Mutating a minibinder against Malassezia nudC

The surface this binder covers on the nuclear movement protein nudC from Malassezia has two main parts: a set of strands with their flanking turns, and a helical stretch rich in methionine. The binder, a 65-residue miniprotein, lays an extended loop along the edge of one strand and spans the rest with two helices.

Target sequence: MTLDADEYSKLSLDEQNEYDTKQRKQEHAEQAALPYRWSQKLDHVEVNVPVPSGTRARQVQVTFKSKALSVKVNETVFVEGALPKPVKVDECTWTIDGDILSVHLEKANQNEWWPHVVTHHPKIDTSKIAPEDSKLSDLDGETRAMVEKMMMENRQKVCSS

Starting binder: QNLLQGFEIPVRNEADMFRELERLMPLLQRMLRAASSPEERRRAMRIARRLARRIIRRYIRVARQ

Predicted starting complex, target first:
């Protein structure tokens, strides 16, 4: 049961907390039922699509359009639909590691949150998303350290010009 | 010219991780040499950094298994 803003504001603080908890649990269940996982920052959306083990890049067809995404493996559609907001097509990319097809969607408007990846899939409540800040570094710390080390070593090989 | 699109990341151990990172670097350098503007260079670096992070993250996930 979804309340509008007027109905929500009439609830007591305890009722608001209980409602929020139930909504969060329902949202979590709907997102867990998707055939992919996704996350976002202000500047991009990452979509992780499980694919059959051993899938090769040549079997994958990803099409980026300003407001559309199509992800196919051979003849099977894994994700396809209209995007809720435009992307910078020339900065969108994808990779595959054999089990996971990862899609990077670079947002055209990098000052708003997306409620879903494609418009026909369930929404999340974007009003509760924490601002992008130092939490970015917590999961990425090990990764950032390795990337920084690798980039320093590569700089020794690149002539300045 | 996004030479880093559609990259396969078959990383099962540390040696695989370093092999894929080594494969990435020449492609990045080709993109940087072909870049005609500072904006194109920054774009290439962003894409390469993202790919490197995926390669390393894949290894970390396997190592935690």
């Amino acid at each position: 049961m979804t309340l509008d803003a007027d109905e929500y504001s009439k609830l007591s603080l305890d009722e608001q907390n209980e409602y929020d908890t139930k909504q969060r649990k329902q949202e979590h269940a709907e997102q867990a039922a998707l055939p992919y996982r996704w996350s976002q920052k202000l500047d991009h959306v990452e979509v992780n699509v499980p694919v059959p083990s051993g899938t090769r890049a040549r079997q994958v067809q990803v099409t980026f359009k300003s407001k559309a995404l199509s992800v196919k493996v051979n003849e099977t559609v894994f994700v396809e639909g209209a995007l809720p907001k435009p992307v910078k097509v020339d900065e969108c990319t994808w990779t595959i590691d054999g089990d996971i097809l990862s899609v990077h969607l670079e947002k055209a408007n990098q000052n708003e949150w997306w409620p879903h990846v494609v418009t026909h899939h369930p929404k999340i409540d974007t009003s509760k998303i924490a601002p992008e800040d130092s939490k970015l570094s917590d999961l990425d710390g090990e990764t950032r350290a390795m990337v920084e080390k690798m980039m320093m070593e590569n700089r020794q090989k690149v002539c300045s010009s | 010219q996004n030479l880093l699109q559609g990259f396969e990341i078959p990383v099962r151990n540390e040696a695989d991780m370093f092999r894929e990172l080594e494969r990435l670097m020449p492609l990045l350098q080709r993109m940087l040499r072909a870049a005609s503007s500072p904006e194109e260079r920054r774009r290439a670096m962003r894409i390469a950094r993202r790919l490197a992070r995926r390669i390393i993250r894949r290894y970390i996930r396997v190592a935690r298994q």

All structures and effects described here come from computation, and none has been measured in the lab. Each step is compared with the baseline, meaning the best design up to that point.

1. Mutating isoleucine 9 to arginine is predicted to diminish binding. In the binder's loop, Ile9 rests against the target's Thr95 and Asp97 and forms a backbone hydrogen bond with its Ile96. Arginine might look like a good partner for that aspartate, but the mutant cannot be placed on the target with confidence. Isoleucine's branched side chain favors an extended backbone, so losing it may weaken the strand pairing. The starting design remains the baseline.

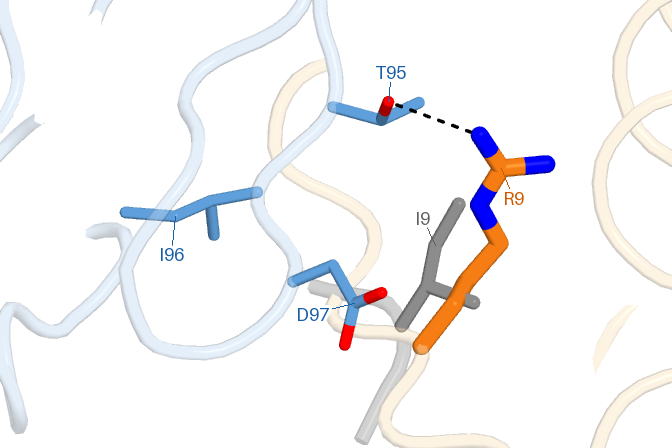
Isoleucine 9 to arginine near the target's Thr95, Ile96 and Asp97, with the old side chain gray, the new one orange and target residues blue. The close-ups each come from a single predicted structure, whose polar contacts are dashed; the text counts only contacts that most of the models share.

2. Isoleucine 56 to leucine leaves predicted binding about the same. Either residue, sitting in the binder's second helix, packs against Thr143 and Met146 of the target, so this patch seems to accept both shapes. Elsewhere, the binder's Arg49 comes near the like-charged target Arg144. The baseline keeps isoleucine.

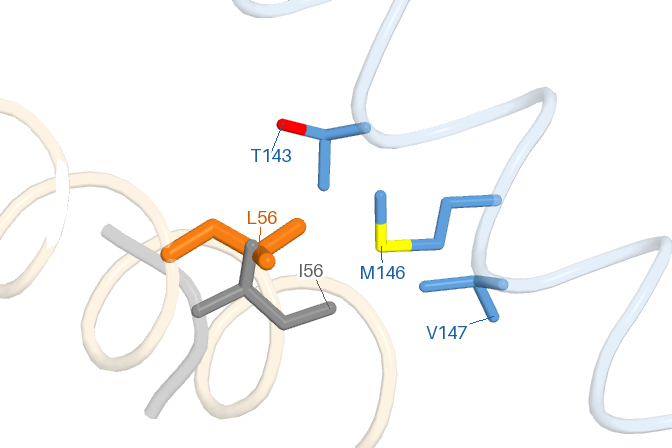
Isoleucine 56 to leucine beside the target's Thr143, Met146 and Val147.

3. Changing glutamine 5 to asparagine is predicted to boost binding. This loop residue lies against the target's Trp94 in both versions, but asparagine also hydrogen bonds to that tryptophan's backbone. The shorter side chain probably puts its amide in a better place to secure the end of the paired segment. The binder's Arg49 and Ala52 also gain packing on the target's Glu148 and Val147, respectively, although binder Glu39 approaches the like-charged target Glu91. Asn5 joins the baseline.

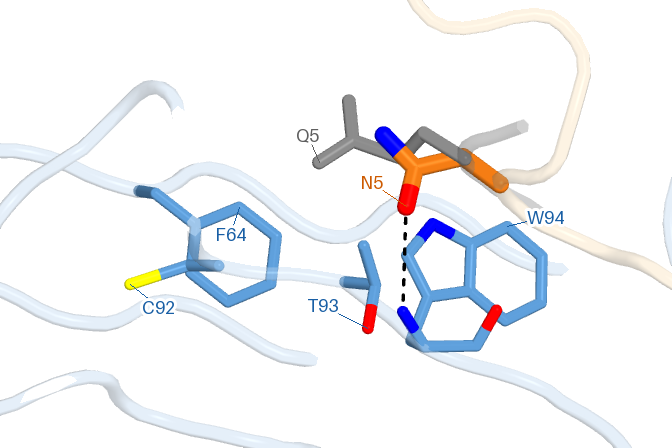
Glutamine 5 to asparagine, with the target's Phe64, Cys92, Thr93 and Trp94.

4. With isoleucine 56 to valine, the prediction is a boost in binding. Valine touches the same target residues, Thr143 and Met146, while the binder's Met25 loses contact with the target's Met151. The contacts alone do not explain the gain. Since leucine was neutral and the smaller valine helps, less bulk may let the helices settle together more comfortably. Val56 is carried forward.

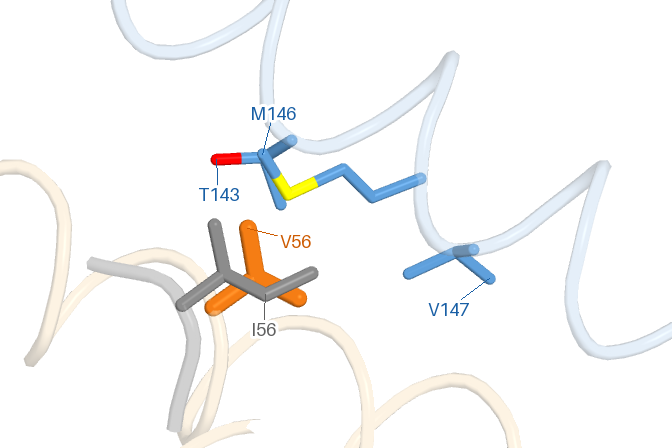
Isoleucine 56 to valine against the target's Thr143, Met146 and Val147.

5. Glutamine 29 to glutamate makes no real difference to predicted binding. In the binder's first helix, Gln29 hydrogen bonds to the target's Asn154, whereas glutamate leans on the target's Val158 instead. The binder's Arg54 also stops packing on target Thr95. The lost hydrogen bond appears to be dispensable, but the exchange earns nothing and Gln29 stays.

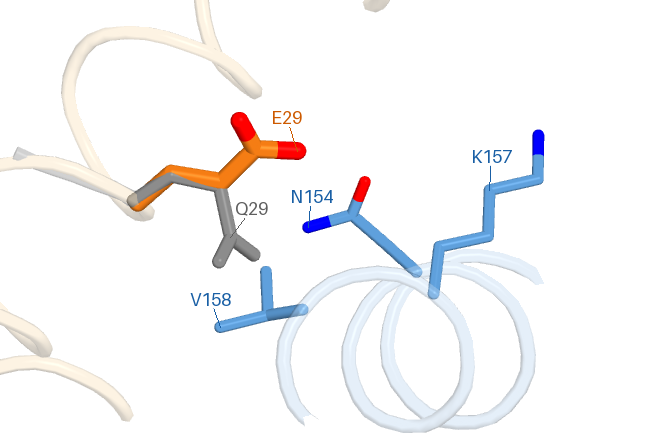
Glutamine 29 to glutamate near the target's Asn154, Lys157 and Val158.

6. Together, isoleucine 9 to glutamine and leucine 51 to aspartate are predicted to diminish binding sharply. In the baseline, Ile9 pairs with the target strand and Leu51, in the second helix, only grazes the target's Thr95. The double mutant has no reliable docked arrangement. Both mutations put polar groups where hydrocarbon sat near that threonine, and aspartate is also a poor helix former. The loss echoes step 1, but the blame cannot be divided, and neither mutation is kept.

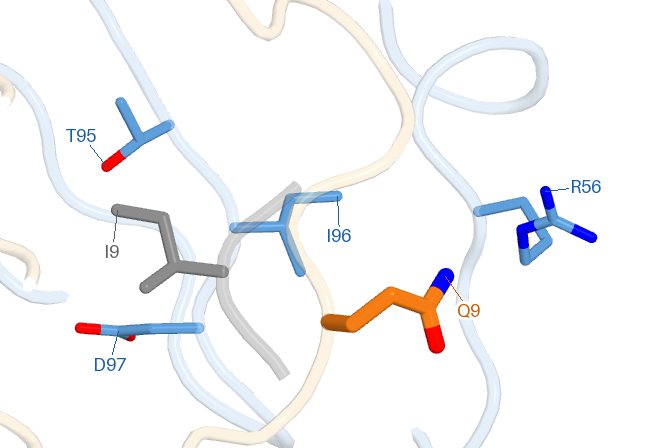
Isoleucine 9 to glutamine, with the variant overlaid on the earlier design's pose beside the target's Arg56, Thr95, Ile96 and Asp97.

7. A large drop in predicted binding follows from leucine 21 to alanine. Leu21 reaches from the binder's first helix to the target's Met150, which alanine can hardly touch. Other contacts shift too: the binder's Arg57 gains a salt bridge to target Asp140, while its Glu8 loses packing on target Arg56. The likely cost is a gap where two nonpolar side chains used to meet. Leucine stays in the baseline.

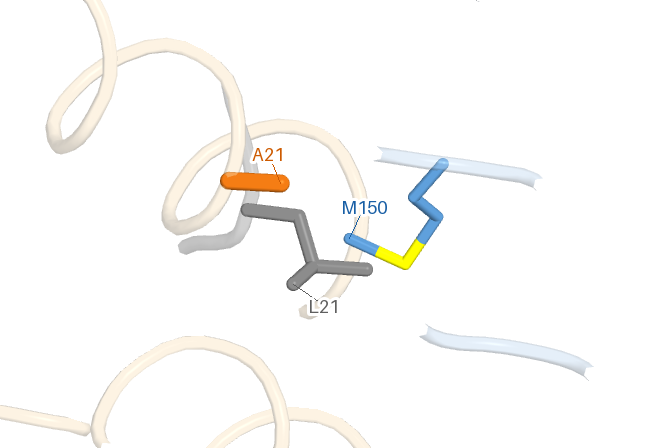
Leucine 21 to alanine opposite the target's Met150.

8. Arginine 49 to isoleucine is predicted to diminish binding severely. From the second helix, Arg49 packs on the target's Val147, and isoleucine keeps that contact while adding the target's Arg144. Several binder residues gain packing, but Ala52 loses target Val147 and Val56 loses target Thr143. A rigid, branched side chain may disturb how the helix sits, though the contacts do not clearly account for so large a loss. The mutation is dropped.

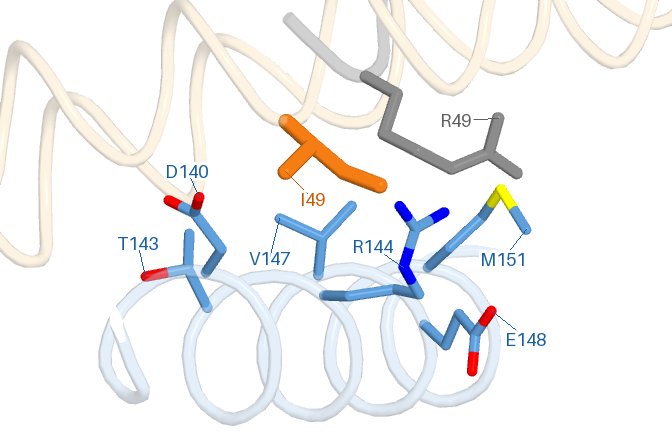
Arginine 49 to isoleucine among the target's Asp140, Thr143, Arg144, Val147, Glu148 and Met151.

9. Swapping arginine 54 to lysine is predicted to boost binding. This second-helix arginine forms a salt bridge with the target's Glu46, packs on its Thr95 and Ser102, and hydrogen bonds to that serine. Lysine keeps only the salt bridge, and a bridge also appears between binder Arg57 and target Asp140. Perhaps the charge is what matters here, and a slimmer side chain supplies it with less crowding. The baseline now carries Lys54.

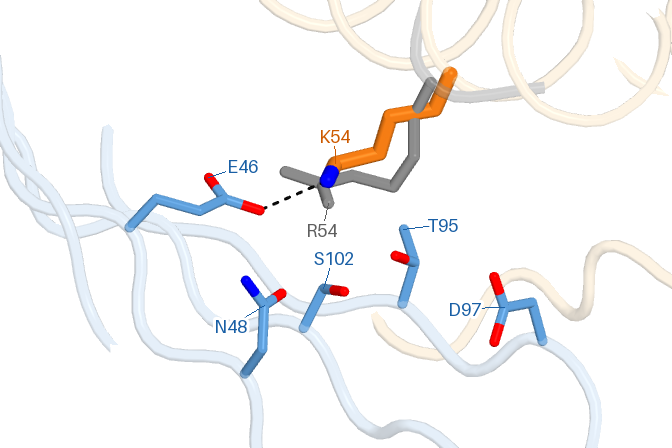
Arginine 54 to lysine facing the target's Glu46, Asn48, Thr95, Asp97 and Ser102.

10. The pair leucine 51 to isoleucine and arginine 57 to glutamine brings a predicted boost in binding. Both lie in the second helix. Ile51 packs against the target's Thr95, which leucine only brushed, and Gln57 gives up the salt bridge to target Asp140 to rest on target Thr143. Closer packing may outweigh the lost charge pair, but neither mutation is tested alone, so the credit belongs to the pair. Both enter the baseline.

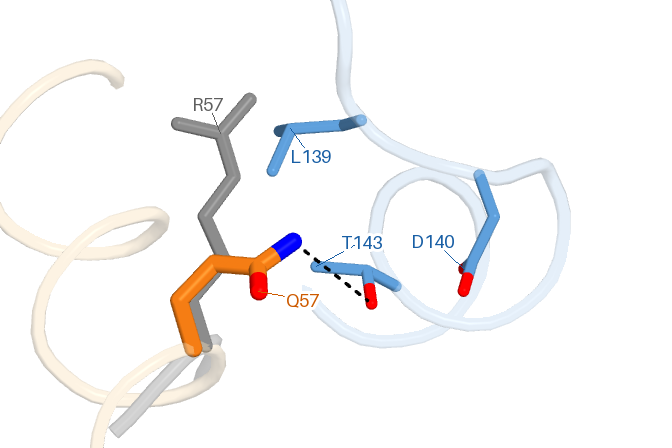
Arginine 57 to glutamine near the target's Leu139, Asp140 and Thr143.

11. Predicted binding is diminished by arginine 46 to leucine. The binder's Arg46, in the second helix, forms a salt bridge with the target's Glu91, and leucine makes only glancing contact there. The binder's Arg42 picks up a bridge to that glutamate, and its Gln57 gains a hydrogen bond to target Asp140, but its Arg50 loses one to target Thr93. This acidic spot seems to prefer a positive charge at binder position 46, so arginine is retained.

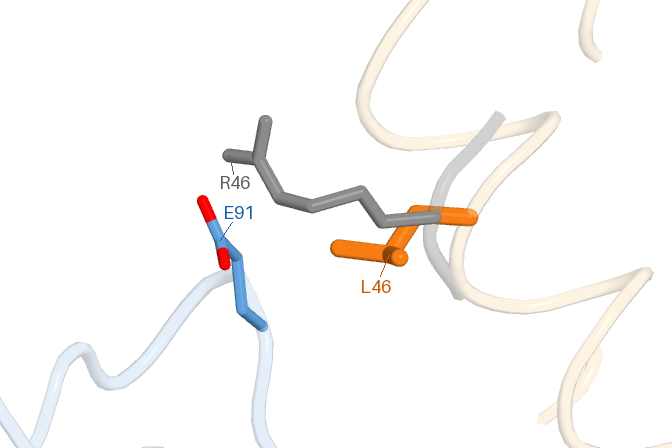
Arginine 46 to leucine opposite the target's Glu91.

12. Methionine 25 to arginine has essentially no effect on predicted binding. Both side chains extend from the first helix to pack on the target's Asn154, and arginine's long aliphatic stem can plausibly stand in for methionine. Around it, the binder's Leu28 and Ala48 gain contacts with the target helix, while its Gln29 loses target Val158. The baseline keeps Met25.

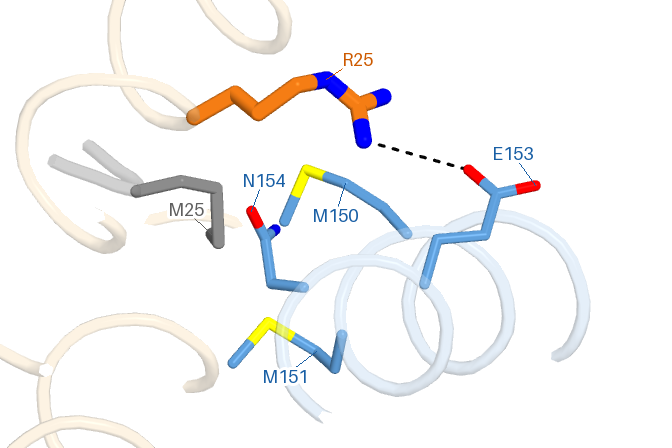
Methionine 25 to arginine alongside the target's Met150, Met151, Glu153 and Asn154.

13. For arginine 46 to lysine, predicted binding holds steady. Lysine preserves the salt bridge to the target's Glu91 and also reaches its Glu106, while binder Gln57 slips off target Thr143. Taken with step 11, this suggests that positive charge matters more than which basic residue provides it. With no gain, Arg46 remains.

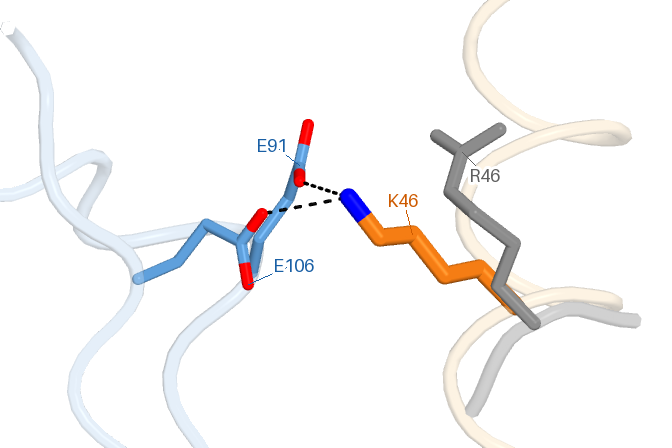
Arginine 46 to lysine with the target's Glu91 and Glu106.

14. Arginine 53 to tyrosine is predicted to neither boost nor diminish binding appreciably. In the baseline this second-helix residue packs on the target's Val147. Tyrosine keeps that contact, adds the target's Leu139 and Arg144, and hydrogen bonds to its Glu148, while binder Gln57 again loses target Thr143. The richer set of contacts brings no clear benefit, for reasons the model leaves open. The baseline is unchanged.

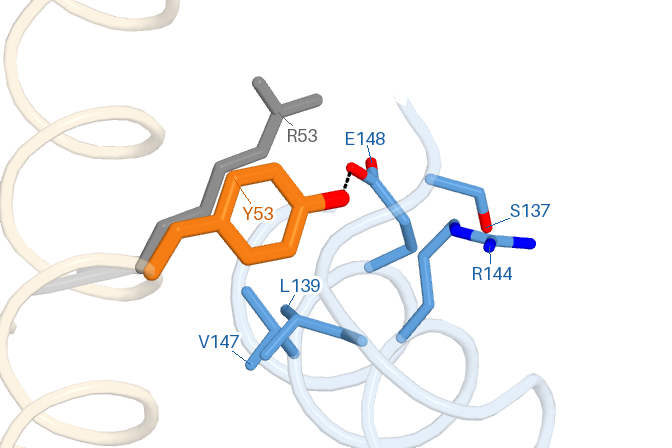
Arginine 53 to tyrosine among the target's Ser137, Leu139, Arg144, Val147 and Glu148.

15. Mutating glutamate 8 to asparagine is predicted to diminish binding greatly. From the binder's loop, Glu8 forms a salt bridge with the target's Arg56, hydrogen bonds to the backbone of its Ala57, and packs on both of these and on its Ile96. Asparagine retains only the Ile96 contact. Being shorter and uncharged, it probably cannot tie the loop to this part of the target. Glu8 is kept.

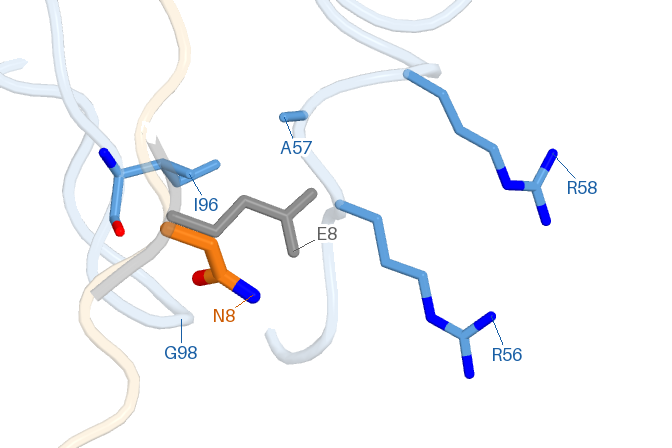
Glutamate 8 to asparagine near the target's Arg56, Ala57, Arg58, Ile96 and Gly98.

16. Proline 10 to aspartate is predicted to boost binding. Neither residue makes a consistent contact with the target from this loop position, and the binder's Glu8 and Ile9 actually lose packing on target Ile96 and Thr95, respectively. The contacts offer no explanation, though removing proline's backbone constraint might let the loop relax. Asp10 is adopted.

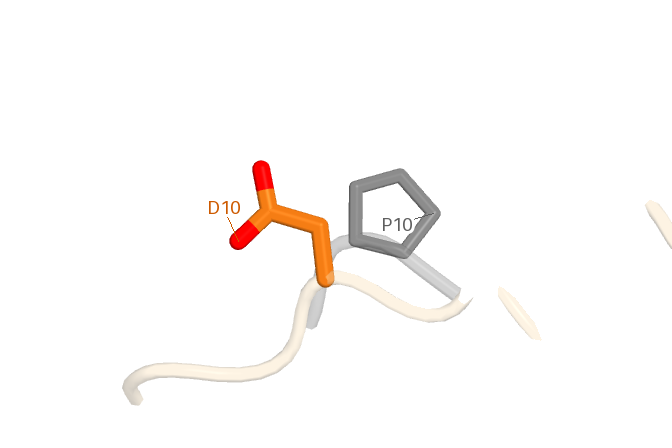
Proline 10 to aspartate, with no target residue near enough to be drawn.

The best design overall is the one from step 16, carrying Asn5, Asp10, Ile51, Lys54, Val56 and Gln57. It is predicted to bind far better than the starting design, and its interface is modelled with confidence.

Final binder: QNLLNGFEIDVRNEADMFRELERLMPLLQRMLRAASSPEERRRAMRIARRIARKIVQRYIRVARQ

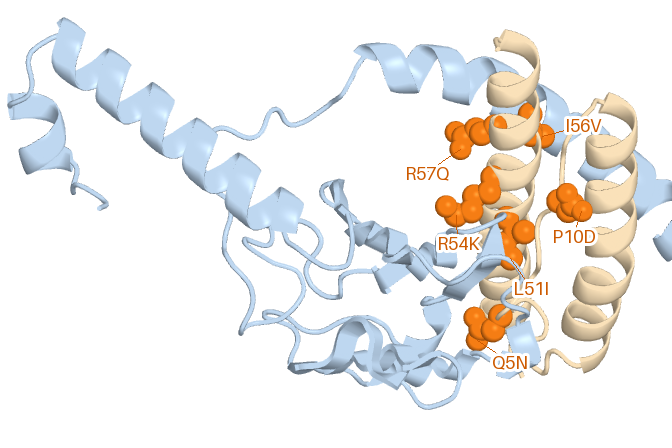
The whole final complex, with the target pale blue, the binder pale orange and side chains that differ from the start shown as orange spheres.

Along the target's strand edge, the predictions favor a loop whose residues 6, 7 and 9 pair with the backbone of target Trp94 and Ile96. The preferred binder side chains are a short amide at 5, glutamate at 8 to meet target Arg56, and isoleucine at 9, with aspartate favored over proline at 10.

Across the target's acidic surface, they favor positive charge: arginine or lysine at binder position 46 for target Glu91, and lysine at 54 for target Glu46. The binder's Arg43, Arg50 and Arg58 also form modelled salt bridges, but were never varied. On the target helix, the predictions favor leucine at binder position 21 against target Met150, a small valine at 56 against target Thr143 and Met146, and arginine at 49. Binder Ile51 and Gln57 are favored as a pair, while positions 25, 29 and 53 tolerate the replacements tried.

What the predictions disfavor in the binder is shrinking Leu21, making Glu8 short and neutral, removing the charge at 46, placing isoleucine at 49, and putting arginine at 9 or polar residues at 9 and 51 together.